# Mutating a minibinder against a Bacteroidota HTH marR-type domain-containing protein

Target: MIEQFSFDIQLIFAILNGKVSAAINRKLSRNFRQNGVDITPEQWTVLLFLWERDGVTQQELCNATFKDKPSMTRLIDNMERQHLVVRISDKKDRRTNLVHLTKTGRELEEKARFIANKTLKEALQGLTLEELKVSQDVLRKIFTNTKD

Starting binder: SEAEKAAEAFSEGTKIAVKKFPDNYRETLNQFFFNLADFRLKLRKRALKALFEAVREVDGKHKKKYKKYIKEYLDFGLGFGTSEKKMIKEFLAE

Co-folded model of the target and the binder:
């Protein structure tokens, strides 16, 4: 009886977590488009990292975002085509390219953060800070258990 | 502009709530940070400065409670850019 409830809860949690992520990303994508910001939620995640730390390798971006290398390569290629980033040779190791923000990519920060913050305000309506902190701690534990 | 008028009213309401009802600090800060999402960066910074000004003026016991709860928001990472995080960290270090 108790073990059956535990299994059902685990399955429901995994499915719900995926649906929540998809719903937030769809809302974010729509809000970016409606405000003239031509980026995807995945591109926004890379930009969040670069706005904090520019001039990093693709491997560093993979590690920070938990994306595989082929997926990251395609994402950076698209961002370069959109003139948001550029790959530049590393002075210390010419075989390594660093991903840098362009002026356009850097100037996007304020508007993109504003749109994302409003999106999250809508998504998190009715939640307390305590509920959000507990949810974050739970997700961190799950990530730690599964990231290997 | 309408955004500037809204930010001014928001900041004034925040200052009043902070000073007049310090026992309600959790509710006041929850409302402040939730509604801060409505403003662009320059106006967000003005609102943060107004919050800090008001917190500096309350008694020491409530000032500590405000600062502790503000730190919880900073640690949670609720959509703050680098310059906003710097402002908050400097205030908390006072």
């Amino acid at each position: 009886m108790i073990e059956q409830f535990s299994f059902d809860i685990q399955l429901i949690f995994a499915i719900l977590n995926g649906k929540v992520s998809a719903a937030i990303n769809r809302k974010l994508s729509r809000n970016f488009r409606q405000n003239g910001v031509d980026i995807t939620p995945e591109q926004w995640t890379v930009l969040l990292f670069l706005w904090e730390r520019d001039g990093v390798t693709q491997q560093e971006l993979c590690n920070a975002t938990f994306k595989d290398k082929p997926s990251m390569t395609r994402l950076i290629d698209n961002m370069e085509r959109q003139h948001l980033v550029v790959r530049i040779s590393d002075k210390k190791d010419r075989r390594t390219n660093l991903v840098h923000l362009t002026k356009t990519g850097r100037e996007l920060e304020e508007k993109a953060r504003f749109i994302a913050n409003k999106t999250l305000k809508e998504a998190l309506q009715g939640l307390t800070l305590e509920e959000l902190k507990v949810s974050q701690d739970v997700l961190r534990k799950i990530f730690t258990n599964t990231k290997d | 502009s309408e955004a500037e008028k809204a930010a001014e009213a928001f900041s004034e309401g925040t200052k009043i709530a902070v000073k007049k009802f310090p026992d309600n600090y959790r509710e006041t800060l929850n409302q402040f940070f939730f509604n801060l999402a409505d403003f662009r960066l320059k106006l967000r910074k003005r609102a943060l400065k107004a919050l800090f000004e008001a917190v500096r003026e309350v008694d020491g016991k409530h000032k500590k409670k405000y600062k502790k709860y503000i730190k919880e928001y900073l640690d949670f990472g609720l959509g703050f850019g680098t310059s906003e995080k710097k402002m908050i960290k400097e205030f908390l270090a006072e």

All structures and binding effects here come from computed models of the complex, not from measurement.

## Arg40Leu/Glu72Lys/Phe80Tyr

Can Arg40Leu/Glu72Lys/Phe80Tyr out-bind the starting design, our first reference? No, it is predicted to fall far short, with no reliable bound arrangement. In the reference, binder Arg40 forms a salt bridge with target Glu110, and binder Glu72 with target Lys133. Leucine has no charge and lysine reverses one, so broken pairings may be responsible. Binder Phe80 only grazes target Arg113 to begin with.

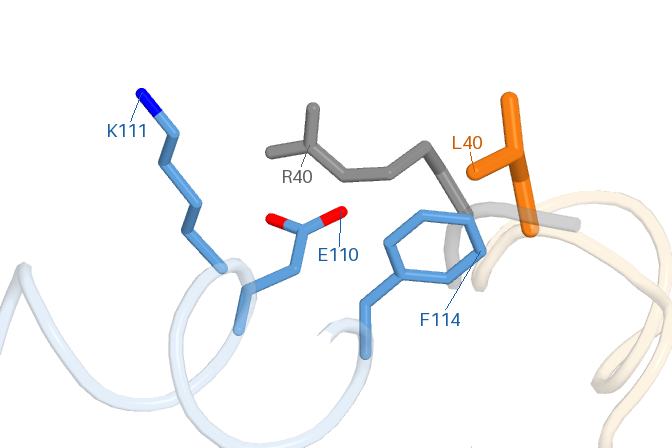
Arg40Leu near target Glu110 and Phe114, with the old side chain gray, the new one orange and target residues blue. These views use one predicted model apiece and draw its polar contacts as dashes; the text goes by what most predictions agree on, which may be fewer bonds.

## Glu72Trp/Tyr73Trp/Gly81Trp

True or false: Glu72Trp/Tyr73Trp/Gly81Trp would boost affinity. False; predicted affinity drops sharply, and the binder's placement becomes uncertain. The mutant gives up the charge facing target Lys133, enlarges the ring against target Leu129 and puts bulk into a loop beside target Arg113. Crowding is a plausible cause.

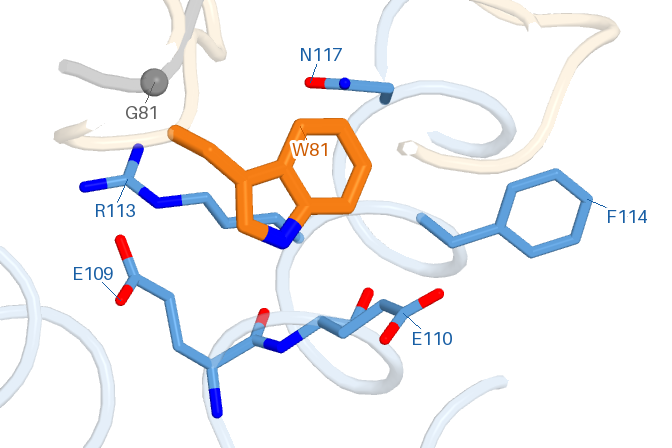
Gly81Trp near target Arg113, Phe114 and Asn117.

## Asn35Gln/Arg40Val/Tyr73Trp

Does Asn35Gln/Arg40Val/Tyr73Trp compromise binding relative to the reference? Yes, the model has it weaker. Binder Gln35 loses asparagine's hydrogen bond to target Lys121, and binder Val40 still touches target Phe114 but cannot pair with Glu110. Binder Trp73 stays against target Leu129, where binder Asn30, Phe33 and Phe34 gain contacts, apparently too little to compensate.

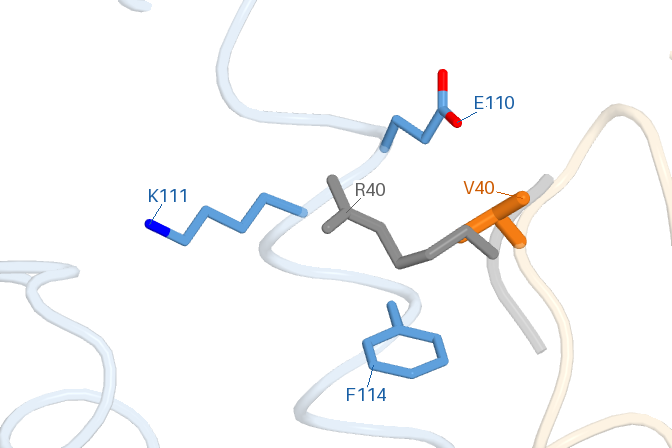
Arg40Val near target Glu110 and Phe114.

## Phe39Leu/Leu41Gln/Phe76Leu

What is Phe39Leu/Leu41Gln/Phe76Leu likely to do to binding? Diminish it greatly, by prediction. Binder Gln41 lacks the backbone hydrogen bond that Leu41 makes to target Glu110, and the neighbouring Arg40 salt bridge goes too, which may explain the drop. Binder Leu76 loses target Leu129 but gains a backbone hydrogen bond to Gln136. Binder position 39 remains marginal.

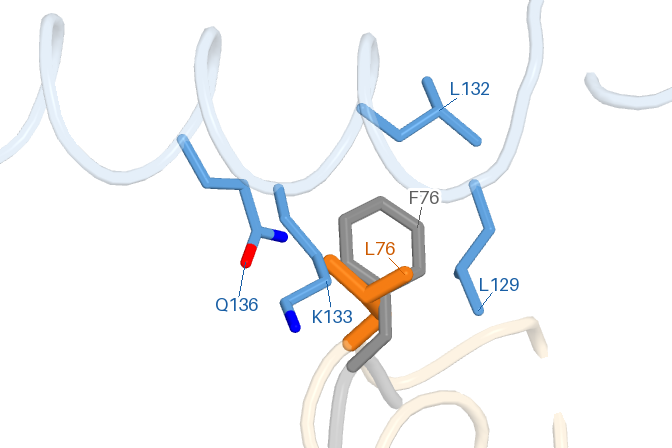
Phe76Leu near target Leu129, Leu132, Lys133 and Gln136.

## Ala37Gln/Arg40His/Tyr73Met

In which direction does Ala37Gln/Arg40His/Tyr73Met push binding? Steeply downward in the prediction, which finds no dependable complex. Binder Ala37 sits against target Asn117 and Lys121, where glutamine may not fit. Histidine is shorter than arginine and mostly neutral, a poor partner for target Glu110, while methionine removes the ring beside target Leu129.

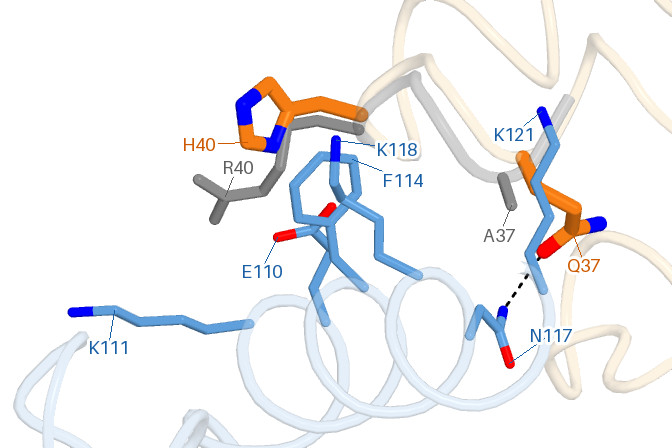
Ala37Gln and Arg40His near target Glu110, Phe114, Asn117 and Lys121.

## Ala37Val/Leu41Thr/Phe80Glu

Can Ala37Val/Leu41Thr/Phe80Glu out-bind the reference? No, it is expected to bind far worse, and its docking is unresolved. Branched valine may crowd target Asn117 and Lys121, and threonine offers less surface than leucine to target Glu110. Binder Glu80 could in principle attract target Arg113, but no benefit shows.

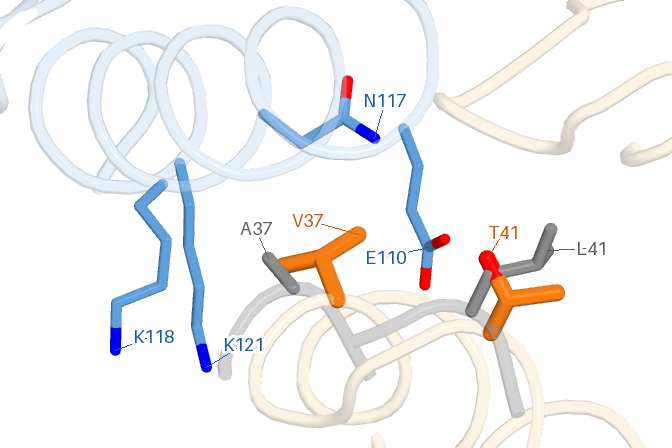
Ala37Val and Leu41Thr near target Glu110, Asn117 and Lys121.

## Phe34Met

True or false: Phe34Met would boost affinity. False; computed affinity stays about level, and the reference stands. In the binder's second helix, Phe34 lies against target Lys121 and Gln125, while methionine keeps only Lys121. A flexible hydrophobic chain seems to serve as well as a ring.

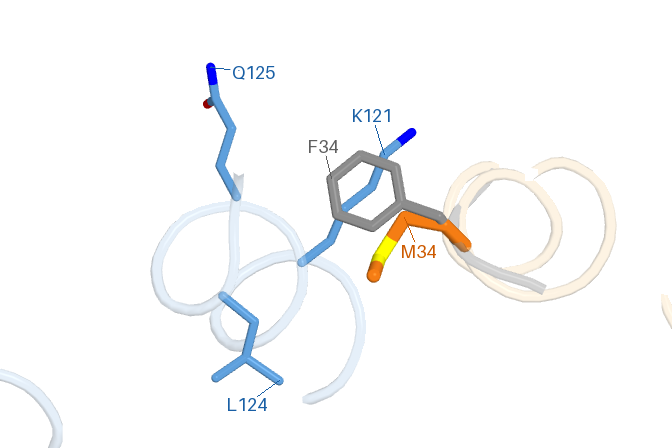
Phe34Met near target Lys121, Leu124 and Gln125.

## Phe34Asn/Glu72Gln/Gly79Lys

Does Phe34Asn/Glu72Gln/Gly79Lys compromise binding? Yes, severely in the model, which cannot place the binder with confidence. Asparagine takes hydrophobic surface away from target Lys121, and glutamine removes the charge facing Lys133. Binder Gly79 hydrogen-bonds through its backbone to target Asn117, and a side chain could disturb that close approach.

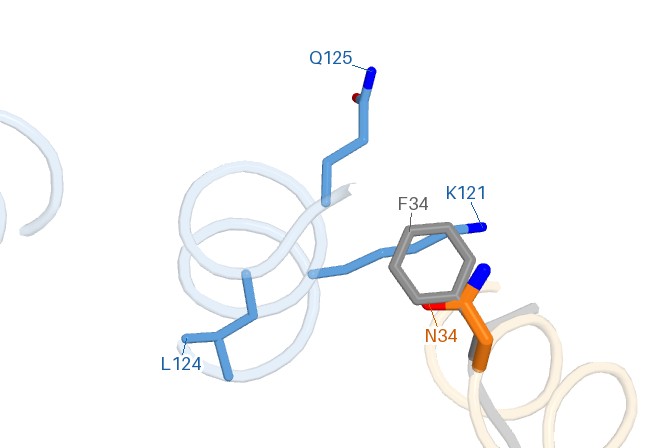
Phe34Asn near target Lys121, Leu124 and Gln125.

## Arg40Lys/Tyr73Lys/Gly79His

What is Arg40Lys/Tyr73Lys/Gly79His likely to do to binding? Weaken it heavily, the prediction says, leaving no trustworthy complex. Binder Lys40 keeps the positive charge suited to target Glu110, but Lys73 brings a charge beside hydrophobic target Leu129, and His79 replaces the loop glycine at target Asn117. Their separate effects are unknown.

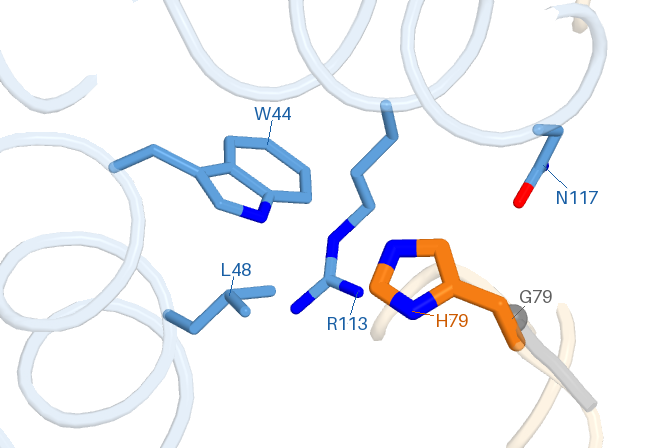
Gly79His near target Trp44, Leu48, Arg113 and Asn117.

## Phe76Val

In which direction does Phe76Val push binding? Upward, by prediction, and this mutant becomes the reference. In the binder's fourth helix, Phe76 touches target Leu129, Leu132, Lys133 and Gln136. Valine stays against the first three and meets Gln136 with a backbone hydrogen bond instead. The smaller hydrophobic group may let the helix settle better. Leucine also makes that bond, but its accompanying mutations prevent a fair comparison.

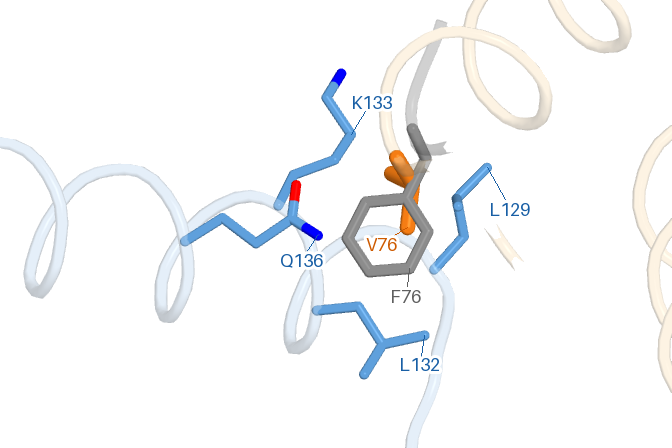
Phe76Val near target Leu129, Leu132, Lys133 and Gln136.

## Leu41Val/Glu72Arg/Val76Leu

Can Leu41Val/Glu72Arg/Val76Leu out-bind the new reference? No, modelled binding falls far short, without a credible docking. Binder Arg72 puts a positive charge opposite target Lys133, which could repel it. Leu76 enlarges the binder's side chain near target Leu132, and Val41 shortens the one against target Glu110.

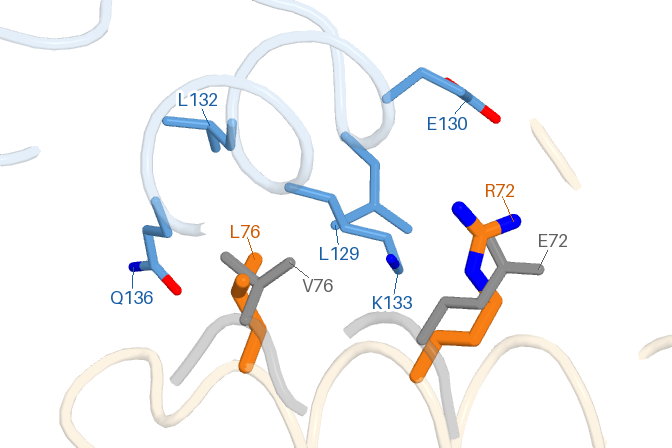
Val76Leu and Glu72Arg near target Glu130, Leu132 and Lys133.

## Asn30Asp/Tyr73Ala/Gly81Ser

True or false: Asn30Asp/Tyr73Ala/Gly81Ser would boost affinity. True, predicted affinity rises, and all three mutations join the reference. Binder Asn30 has no lasting contact, whereas Asp30 meets target Thr128 and Leu129 and hydrogen-bonds to the latter's backbone. Aspartate suits the exposed backbone NH groups at the start of a helix. Binder Ala73 largely withdraws from target Leu129 as binder Phe33 moves in, and Ser81 rests against target Arg113.

Binder Phe34 also shifts toward target Leu124, and binder Arg26 pairs with target Glu130. The Glu72 salt bridge to target Lys133 disappears, so it is evidently dispensable here. No single mutation can be credited.

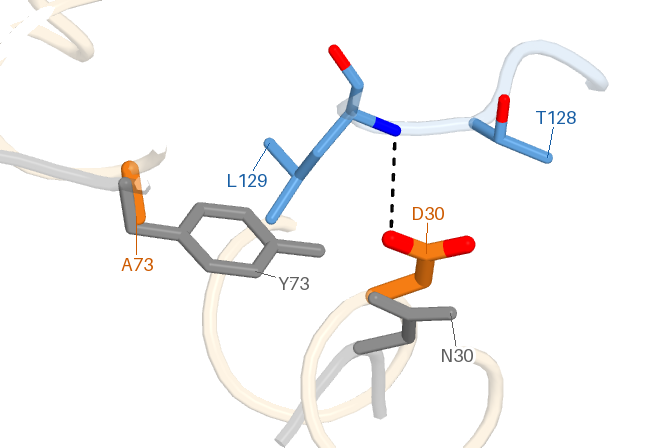
Asn30Asp and Tyr73Ala near target Thr128 and Leu129.

## Asn35Ser/Asp38Glu/Phe39Met

Does Asn35Ser/Asp38Glu/Phe39Met compromise binding? Yes, the computed loss is large. Binder Ser35 no longer hydrogen-bonds to target Lys121, and binder Phe33 and Phe34 lose target Leu129 and Thr128, respectively. Yet binder Glu38 keeps aspartate's salt bridges to target Lys118 and Lys121, and Met39 stays peripheral. These changes only partly explain so big a drop.

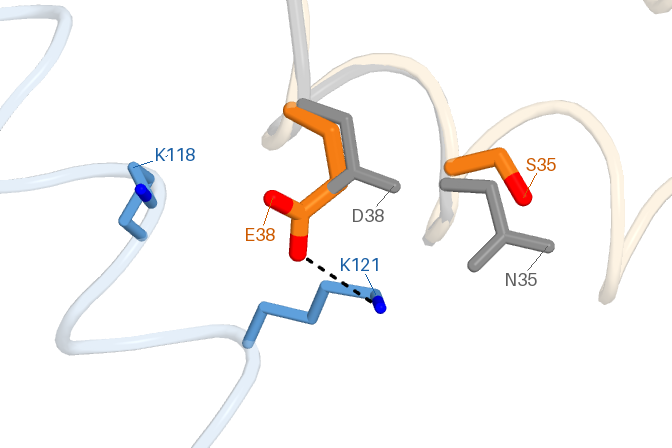
Asp38Glu and Asn35Ser near target Lys118 and Lys121.

## Phe34Met/Glu72Tyr/Thr82Lys

What is Phe34Met/Glu72Tyr/Thr82Lys likely to do to binding? Enhance it, by prediction, so this becomes the reference. Binder Glu72 by now sits near the like-charged target Glu130. Tyrosine removes that repulsion and spreads its ring over target Leu129, Glu130 and Lys133. Binder Lys82 lies along target Glu52 and hydrogen-bonds to its backbone, where threonine hardly reaches.

Binder Met34 keeps only target Leu124 among phenylalanine's partners, and binder Val76 loses its backbone hydrogen bond. Since Phe34Met alone ties on the starting design, the other mutations are likelier sources of the gain, though neither is isolated.

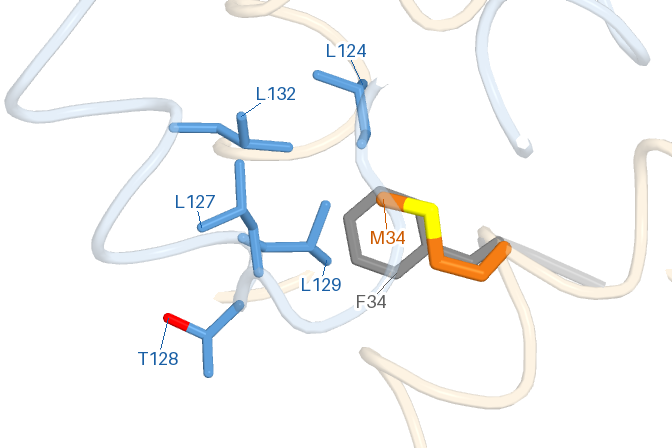
Phe34Met near target Leu124, Leu127, Thr128 and Leu129.

## Arg26Leu/Leu41Ile/Tyr69Asp

In which direction does Arg26Leu/Leu41Ile/Tyr69Asp push binding? Downward, according to the model. Binder Leu26 forfeits the salt bridge to target Glu130. Binder Asp69 gives up tyrosine's contact with that residue and its backbone, and only brushes target Leu129. Binder Tyr72 loses both too. As binder Ile41 still touches target Glu110, the trouble probably lies around Leu129 and Glu130.

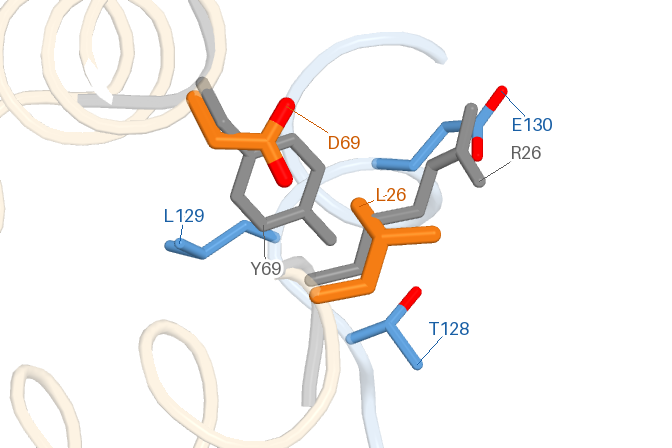
Tyr69Asp and Arg26Leu near target Thr128, Leu129 and Glu130.

## Met34Tyr/Asp38Gln/Tyr69Ile

Can Met34Tyr/Asp38Gln/Tyr69Ile out-bind the reference? No, it is predicted to be much weaker. Neutral binder Gln38 loses the salt bridges to target Lys118 and Lys121, and binder Ile69 keeps target Leu129 but loses Glu130. Binder Tyr34 leaves target Leu124 for Gln125 and Lys121, and its hydrogen bond to the lysine seems a poor trade for the lost charge pairing.

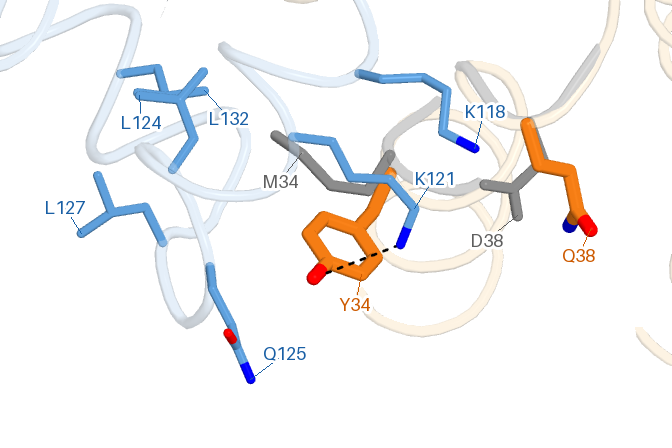
Met34Tyr and Asp38Gln near target Lys118, Lys121, Leu124 and Gln125.

## Tyr72Gly/Val76Gln/Ser81Glu

True or false: Tyr72Gly/Val76Gln/Ser81Glu would boost affinity. False; predicted affinity plunges, and no convincing complex forms. Glycine strips away the ring covering target Leu129, Glu130 and Lys133 and may loosen the binder's helix. Glutamine puts a polar group against target Leu132. Any attraction between binder Glu81 and target Arg113 fails to offset this.

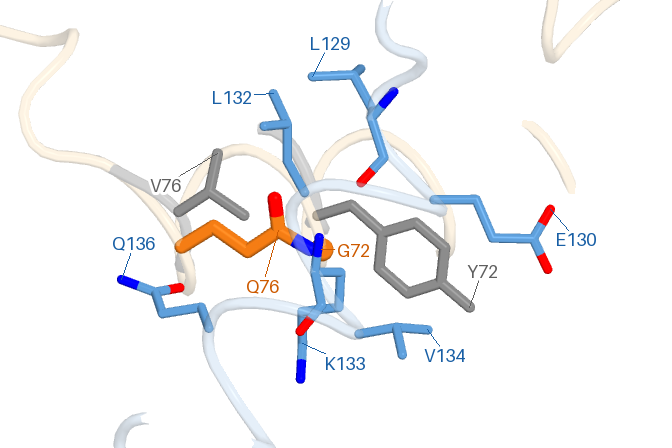
Val76Gln and Tyr72Gly, overlaid on the reference's pose, near target Leu129, Glu130, Leu132 and Lys133.

## What does this target want from a binder?

The best design carries Asn30Asp/Phe34Met/Glu72Tyr/Tyr73Ala/Phe76Val/Gly81Ser/Thr82Lys. It is predicted to bind far better than the start, with a confidently modelled interface.

Final binder: SEAEKAAEAFSEGTKIAVKKFPDNYRETLDQFFMNLADFRLKLRKRALKALFEAVREVDGKHKKKYKKYIKYALDVGLGFSKSEKKMIKEFLAE

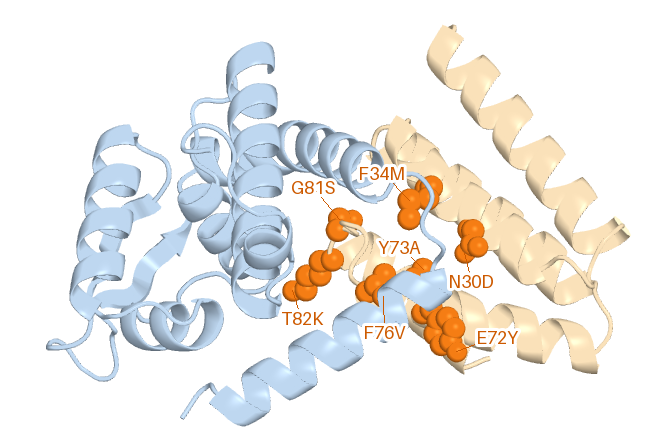
The final complex, with the target pale blue, the binder pale orange and the mutated side chains as orange spheres.

Around target Leu124 to Gln136, the predictions favor well-fitted hydrophobic cover from the binder: Phe33, Met34 or Phe34, tyrosines at 69 and 72, and small residues at 73 and 76. Valine at 76 is the only gain traced to a single mutation.

They also favor complementary polar groups: binder Arg26 for target Glu130, Asp30 for the Leu129 backbone, Asn35 and Asp38 for the Lys118/Lys121 patch, and Lys82 and Lys85 for Glu52. The binder's Ala37, Gly79 and Ser81 suit close approaches to target Arg113 and Asn117, while its Arg40 and Leu41 are best kept against target Phe114 and Glu110.

With the caution that these mutations appear only in combination, the predictions argue against bulk at binder positions 37, 79 and 81, tryptophan at 73, positive charge at 72, a polar side chain at 76, and losing the acid at 38 or the ring at 69.